# A nanobody against a bacterial nucleotidyltransferase

Target, a bacterial nucleotidyltransferase (possibly one domain of it): MITQQQIDIIKNFLIKNLDVDVIYLFGSSVKNTMREDSDIDIAFLSEKSVDPFDLFLLSQKLADLVGREVDLIDIKKATTVFQTQIISTGIVIYSRDEKKRAIFEMITYKSYARLNEEREEILDKIKESGSIYAK

Starting nanobody, numbered sequentially along the chain: EVQLVESGGGLVQPGGSLRLSCTASGMDISINLVGWYRQAPGNQRELAATISARGVTYYADSVKGRFTISRDKNTVYLQMNSLKPEDTAVYYCHLTSFPGYEGYTEYWGQGTQVTVSS

Predicted structure:
């Protein structure tokens, strides 16, 4: 299980380095199956744009501080399905502005619903014509 | 072998209420995202309401304030109040399971008809 000391380290590090609005823990970090050597899966929401190489370096520094490998995910850049997974299965360990978080999550669920709607529309057209070129 | 079973549909007059139920079998729902979608004749299927494993809800604008989605163990409910003829549709339960980093699986129910007619 991830410790409160590790949670505090994560919060302080991400606030300082990424000016985060929200921090999520997800994956094995929030399940009873976490082992001592399991990665800590962290997602963050920030208005600060971070290049992938800089984010990798930050993840390595954070891993040194918490004593475990860390996956550090910029949730704005994740796919809709991954964003949905993070917000629906993860836990919030930090939120600067609950209204901003609620709006982000609402938009994510709406986007996921749109994917499901579009897929069913395509399937309906295939059934009607037997072709993907339908109407 | 996950199965979703919808129930609670029927014929109701405008202004009436119905309560839909979606029961999941063959699945541990502790981390599931569940939604109610609806499809009227000639229209595409559209989301009405969704609830996350953590109890966070989202509603389409057309049903906000009238529909309430909730969860009790392996059952998800859609309480539909102040029903309108425009709510007439087949209502489908949709479940998304995230079993880990490996991806996701999703399931649809067979649908339950809701008809709002004066």
């Amino acid at each position: 299980m991830i410790t409160q000391q590790q949670i505090d380290i994560i919060k302080n590090f991400l606030i300082k380095n990424l000016d985060v609005d929200v921090i999520y823990l997800f994956g094995s970090s929030v399940k009873n199956t976490m082992r001592e050597d399991s990665d800590i899966d962290i997602a963050f929401l920030s208005e600060k744009s971070v290049d992938p190489f800089d984010l990798f370096l930050l993840s390595q520094k954070l891993a040194d501080l918490v004593g475990r490998e860390v996956d550090l995910i910029d949730i704005k850049k994740a796919t809709t399905v991954f964003q949905t997974q993070i917000i629906s299965t993860g836990i919030v360990i930090y939120s600067r502005d609950e209204k901003k978080r609620a709006i982000f999550e609402m938009i994510t669920y709406k986007s996921y619903a749109r994917l499901n709607e579009e897929r069913e529309e395509i399937l309906d057209k295939i059934k009607e014509s037997g072709s993907i070129y339908a109407k | 072998e996950v199965q979703l079973v919808e129930s609670g549909g029927g014929l109701v007059q405008p202004g009436g209420s119905l309560r839909l139920s979606c029961t999941a079998s063959g699945m541990d729902i502790s981390i599931n995202l569940v939604g109610w979608y609806r499809q009227a004749p000639g229209n595409q299927r559209e989301l009405a309401a969704t609830i996350s494993a953590r109890g966070v809800t989202y509603y389409a604008d057309s049903v906000k304030g009238r529909f309430t989605i909730s969860r009790d163990k392996n059952t998800v409910y859609l309480q539909m109040n102040s029903l309108k003829p425009e709510d007439t549709a087949v209502y489908y339960c949709h479940l998304t399971s995230f079993p880990g980093y490996e991806g996701y699986t999703e399931y649809w129910g067979q649908g339950t008809q809701v008809t709002v007619s004066s």

The structures here are predicted, and every verdict on binding is computed from them rather than measured.

## CDR2 and its CDR3 partners

The binder's Arg54 forms a salt bridge with target Glu105 and hydrogen bonds to the backbone of target Ile87 and Gly90, while lying near the target's like-charged Arg101. What does Arg54His do?

By the model, the mutant is far less likely to bind, so the starting design remains the parent. No reliable pose emerges. A shorter, mostly neutral histidine would probably give up the salt bridge.

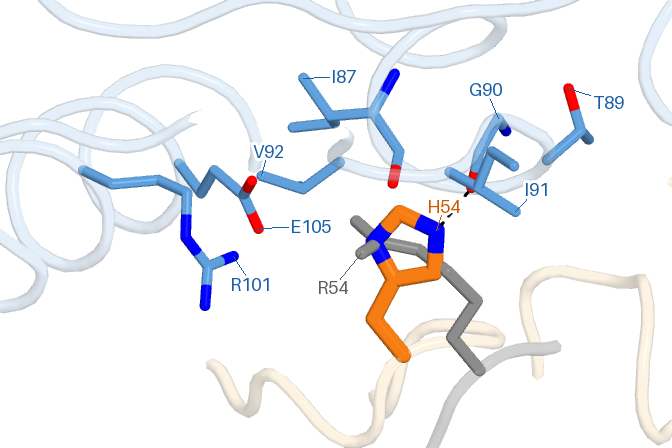
Arg54His, with the old side chain in gray, the new one in orange and target residues, including Ile87, Gly90, Arg101 and Glu105, in blue. Dashes in these pictures mark polar contacts in a single prediction; the description keeps to bonds found in a majority of the models.

The binder's Thr50 only grazes target Tyr109. How does the same histidine mutation fare as part of Thr50Ile + Arg54His?

This pair is more likely to bind, by the model, and becomes the parent. Ile50 packs against target Tyr109, while His54 rests on target Thr89 and Gly90 and hydrogen bonds to their backbone. Only Ile50 separates this design from the previous mutant, so its nonpolar contact plausibly steadies an interface in which histidine can work.

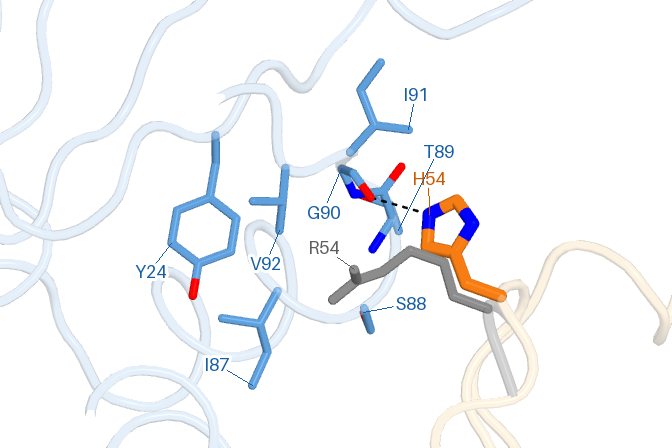
Arg54His beside target Ser88, Thr89 and Gly90.

In the parent, Ser52 touches target Ser88, and Tyr104 in CDR3 lies against target Val81. What follows from Ser52Val + Tyr104Leu?

The model rates binding far less likely. Leu104 still meets target Val81, and Val52 reaches target Tyr109 as well as Ser88. However, the binder's Ile50 and Tyr58 lose target Tyr109, and its His94 loses target Tyr112. The branched valine may displace its neighbors, though either mutation could be responsible.

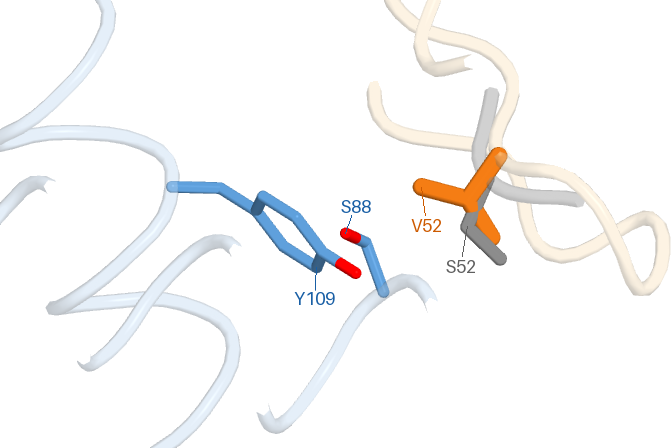
Ser52Val with target Ser88 and Tyr109.

The binder's Tyr58 covers target Met106, Tyr109 and Lys110, and its Thr96 in CDR3 packs against and hydrogen bonds to target Tyr112. Where does Tyr58Gln + Thr96Ser lead?

It leads to a design that the model finds less likely to bind. Ser96 preserves the threonine's contacts, but Gln58 no longer touches target Lys110. Binder Ile50 also leaves target Tyr109, and binder Gln39 loses its hydrogen bond to target Asp124. New contacts from binder Tyr104 to target Tyr112 and from binder Trp108 to target Asn116 apparently do not compensate.

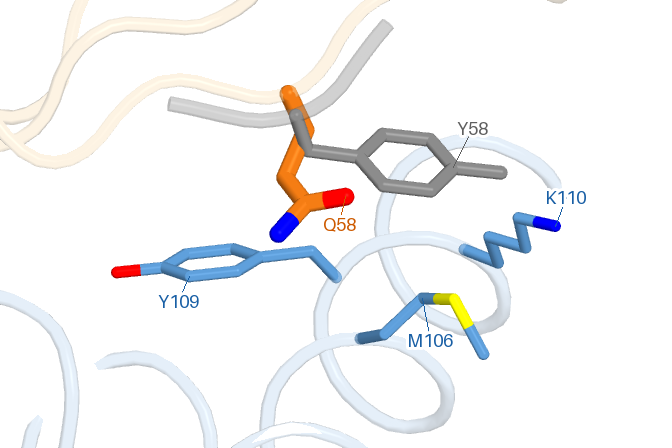
Tyr58Gln with target Met106, Tyr109 and Lys110.

Ala53 in CDR2 brushes target Ser88, and Gly100 in CDR3 makes a backbone hydrogen bond to target Gln85. What is the effect of Ala53Pro + Gly100Met?

Binding becomes more likely in the model, and both mutations are carried forward. Pro53 and its neighbor His54 now pack against target Ser88, while binder Ser52 shifts to target Tyr109 and binder Tyr58 leaves it. Met100 lacks the glycine's hydrogen bond and only skims target Lys31. Proline may stiffen CDR2 in a useful shape, but this step cannot apportion the credit.

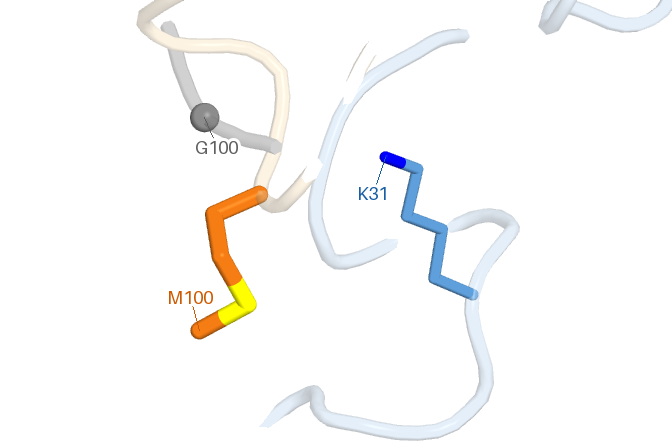
Gly100Met near target Lys31.

## The target surface around Ser88

Phe98 in the binder's CDR3 lies across target Thr84, Gln85 and Thr89. How does Phe98Asn compare with the parent?

It is far less likely to bind, according to the model, which cannot place it with confidence. Although these target residues are polar, their side chains also offer carbon surfaces, which a broad ring probably covers better than a small amide.

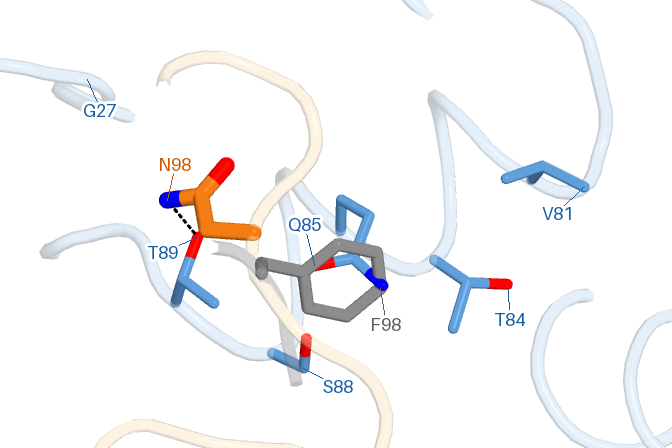
Phe98Asn with target Thr84, Gln85 and Thr89.

The binder's His54 now touches target Ser88 and hydrogen bonds to the backbone of target Ser88 and Gly90, next to the patch under binder Phe98. What happens with His54Arg + Phe98Val?

Predicted binding is far less likely, and the pose is uncertain. Valine is nonpolar but may be too small to stand in for the ring. Its effect cannot be separated from that of the arginine.

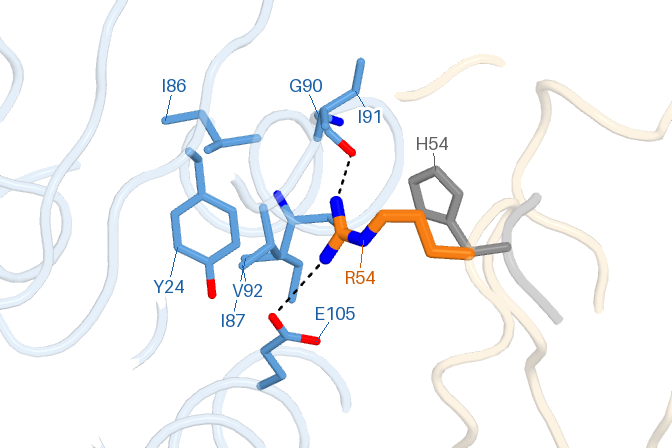
His54Arg with target Ile87, Gly90 and Glu105.

The binder's Pro53 and His54 both sit against target Ser88. What if Pro53Ala + His54Arg restores their starting identities?

The model judges the result far less likely to bind and finds no dependable pose. These residues were compatible with the starting interface, so their value seems to depend on the rest of the binder, which now carries Ile50 and Met100.

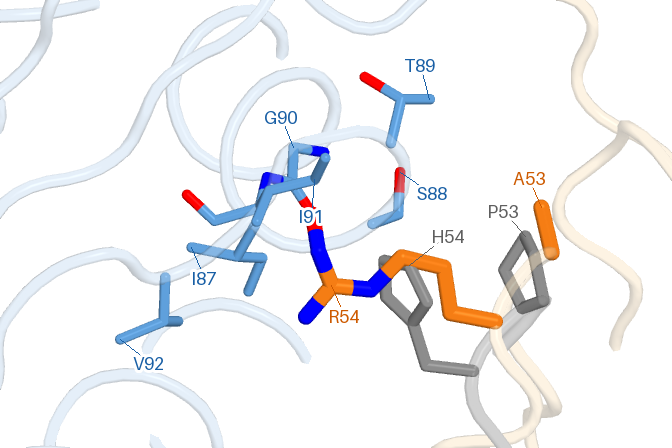
Pro53Ala + His54Arg beside target Ile87, Ser88, Thr89 and Gly90.

## The target helix bearing Tyr109

The binder's Ile50 contacts target Tyr109, and its Tyr58 contacts target Met106 and Lys110. What comes of Ile50Leu + Tyr58Arg?

The pair is far less likely to bind, by the model, and has no trustworthy placement. Leucine branches differently and may fit the target's ring less well, while arginine would bring positive charge near target Lys110. Either could account for the drop.

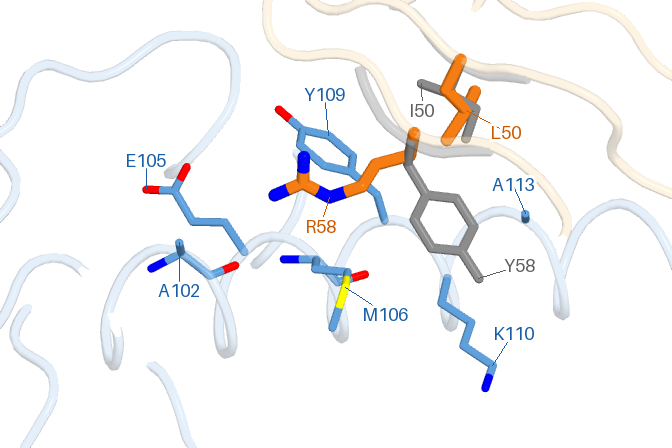
Ile50Leu + Tyr58Arg laid onto the parent's pose, with target Met106, Tyr109 and Lys110.

Leu33 in CDR1 nestles against target Tyr109 and Tyr112, whereas Glu102 in CDR3 has no consistent partner. How does Leu33Phe + Glu102Asp turn out?

By the model, binding is far less likely, with no convincing pose. Crowding of the target's tyrosines by phenylalanine is a reasonable guess, although aspartate could also alter the CDR3 loop.

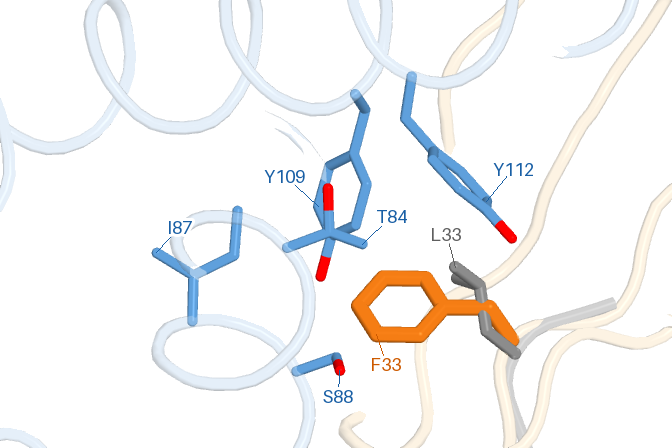
Leu33Phe laid onto the parent's pose, with target Tyr109 and Tyr112.

The binder's His94, at the base of CDR3, lightly touches target Tyr112, Asn116 and Arg119, while its Tyr58 remains on target Met106 and Lys110. What does Tyr58Phe + His94Val bring?

This design is far less likely to bind in the model, and its position on the target is unresolved. One mutation removes only a hydroxyl and the other replaces a marginal contact, so the contacts do not explain so large a loss.

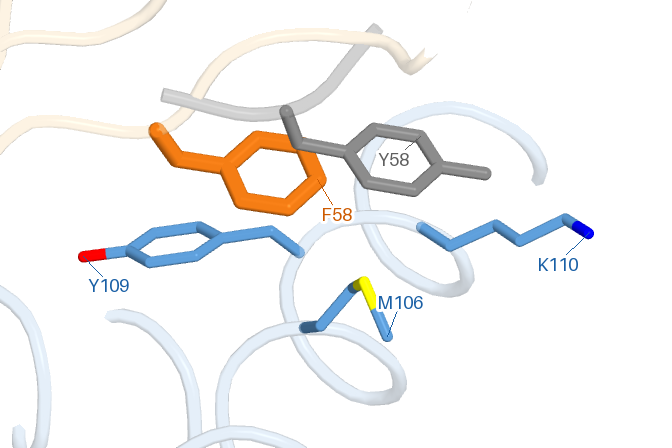
Tyr58Phe with target Met106, Tyr109 and Lys110.

## The target patch from Thr84 to Gly90

The binder's His54 bonds to the target backbone at Ser88 and Gly90, and its Phe98 covers target Thr84, Gln85 and Thr89. What is predicted for His54Ser + Phe98Ser?

The double mutant is predicted to be far less likely to bind, and it has no secure pose. Serine can form hydrogen bonds, but it probably lacks the reach and surface of either ring.

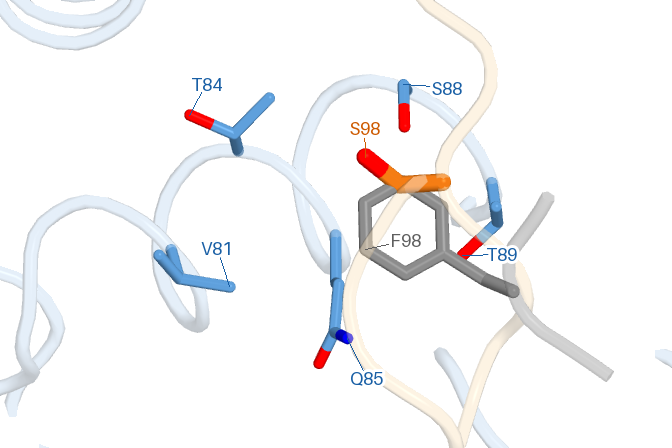
Phe98Ser with target Thr84, Gln85 and Thr89.

## The target face from Met106 to Tyr112

With binder Leu33 on target Tyr109 and Tyr112, and binder Tyr58 on target Met106 and Lys110, how does Leu33Arg + Tyr58Leu fare?

The model makes it far less likely to bind and offers no firm pose. Burying a long, charged arginine in a nonpolar contact could be costly, but this step does not test either mutation alone.

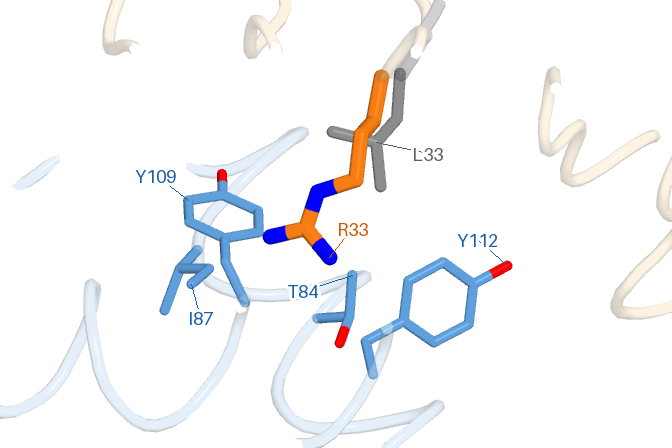
Leu33Arg laid onto the parent's pose, with target Tyr109 and Tyr112.

The binder's Ser52 rests on target Tyr109, along the same helix that binder Tyr58 touches. What about Ser52Met + Tyr58Phe?

Binding is far less likely by the model, which settles on no clear arrangement. Methionine may be too long for the space that serine occupies. Phe58 has appeared only alongside other mutations, so its share of the loss is unknown.

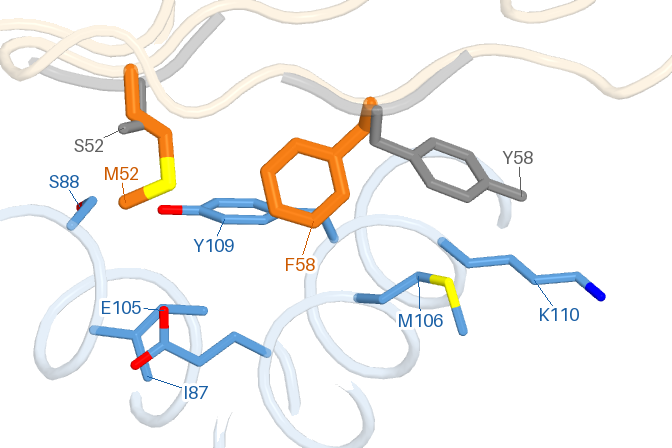
Ser52Met + Tyr58Phe laid onto the parent's pose, with target Ser88, Met106, Tyr109 and Lys110.

What happens when Tyr58Val alone replaces the binder's ring against target Met106 and Lys110?

The mutant is more likely to bind, by the model, and takes over as parent. Val58 keeps those contacts and adds target Tyr109. A compact, branched side chain may sit more snugly on this helix, and the position evidently does not require an aromatic ring.

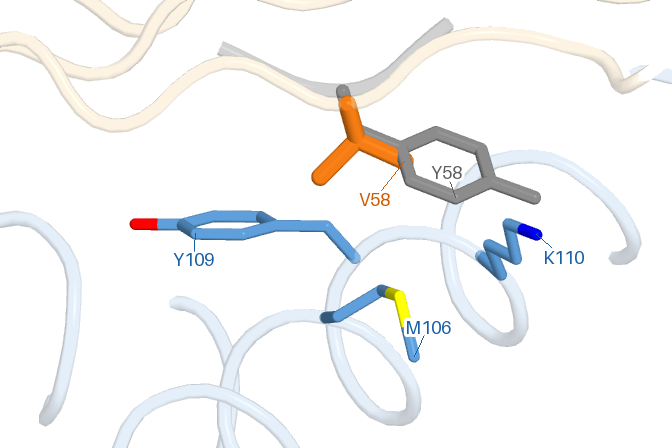
Tyr58Val with target Met106, Tyr109 and Lys110.

In this parent, Ser52 still meets target Tyr109, and binder Tyr59 just reaches target Lys110. What does Ser52Tyr + Tyr59Pro do?

It leaves the nanobody far less likely to bind, as modelled. The pose changes: Tyr52 packs against target Ala102 and hydrogen bonds to target Glu105, while Pro59 has no lasting contact. The bulky tyrosine may not fit the earlier arrangement, or proline may distort the binder's strand.

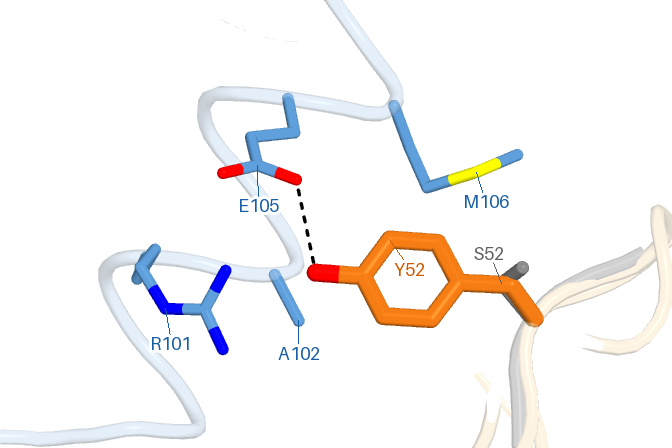
Ser52Tyr, with the parent laid onto the new pose, near target Ala102 and Glu105.

## Contacts along CDR3

Val56 in CDR2 leans on target Tyr109, and Glu106 in CDR3 forms a salt bridge with target Arg119. How does Val56Ile + Glu106Asp compare?

The model finds it about as likely to bind, and the parent is kept. Ile56 retains the packing and Asp106 the salt bridge. These sites seem to tolerate small changes in size when the chemistry is conserved.

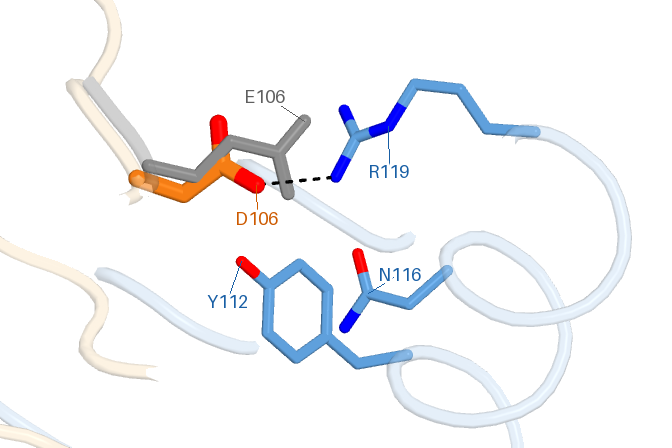
Glu106Asp with target Tyr112, Asn116 and Arg119.

The binder's Phe98 still spans target Thr84, Gln85 and Thr89. What is the result of Phe98Thr?

By the model, this mutant is far less likely to bind. Of that patch, Thr98 holds only target Gln85, and a new contact between binder Met100 and target Gly27 does not rescue the design. Lost coverage is the likely cause, consistent with the asparagine, valine and serine variants.

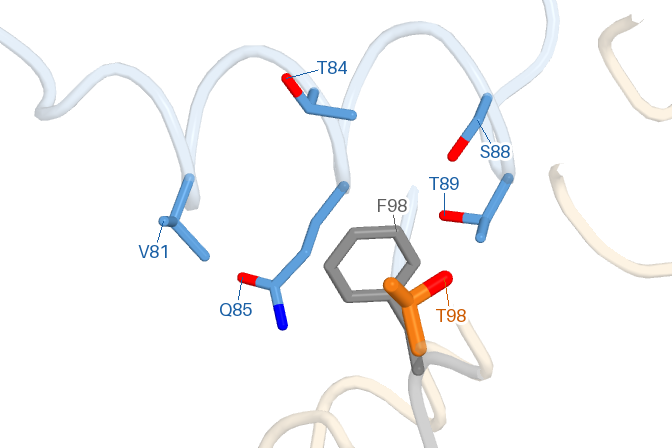
Phe98Thr with target Thr84, Gln85 and Thr89.

## The whole interface

The best design carries Thr50Ile + Ala53Pro + Arg54His + Tyr58Val + Gly100Met. By the model, it is far more likely to bind than the starting nanobody, and its interface is predicted with confidence.

Its sequence: EVQLVESGGGLVQPGGSLRLSCTASGMDISINLVGWYRQAPGNQRELAAIISPHGVTVYADSVKGRFTISRDKNTVYLQMNSLKPEDTAVYYCHLTSFPMYEGYTEYWGQGTQVTVSS

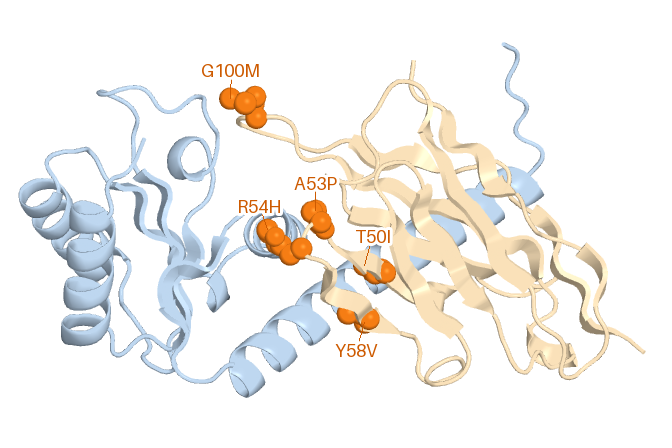
The final complex, with the target in pale blue, the binder in pale orange and side chains that differ from the start as orange spheres.

The predictions favor compact, mostly nonpolar side chains around target Tyr109, supplied by the binder's Leu33, Ile50, Val56 and Val58, with a small Ser52 beside them. They also favor a broad ring at binder position 98, over target Thr84, Gln85 and Thr89. With binder Ile50 present, Pro53 and His54 suit the target surface at Ser88, where the histidine bonds to the backbone.

Polar partners complete the modelled interface. Binder Thr96 hydrogen bonds to target Tyr112, and an acidic residue at binder position 106 pairs with target Arg119. The binder's framework, never mutated here, sets Tyr37 against target Asn116, Arg45 and Trp108 against target Glu120, and Gln39 against target Asp124.

Above all, the predictions favor keeping the binder's Phe98 over any smaller replacement tried. More tentatively, since the evidence comes from paired mutations, they argue against enlarging binder Ser52 or putting a bulky or charged residue in place of binder Leu33.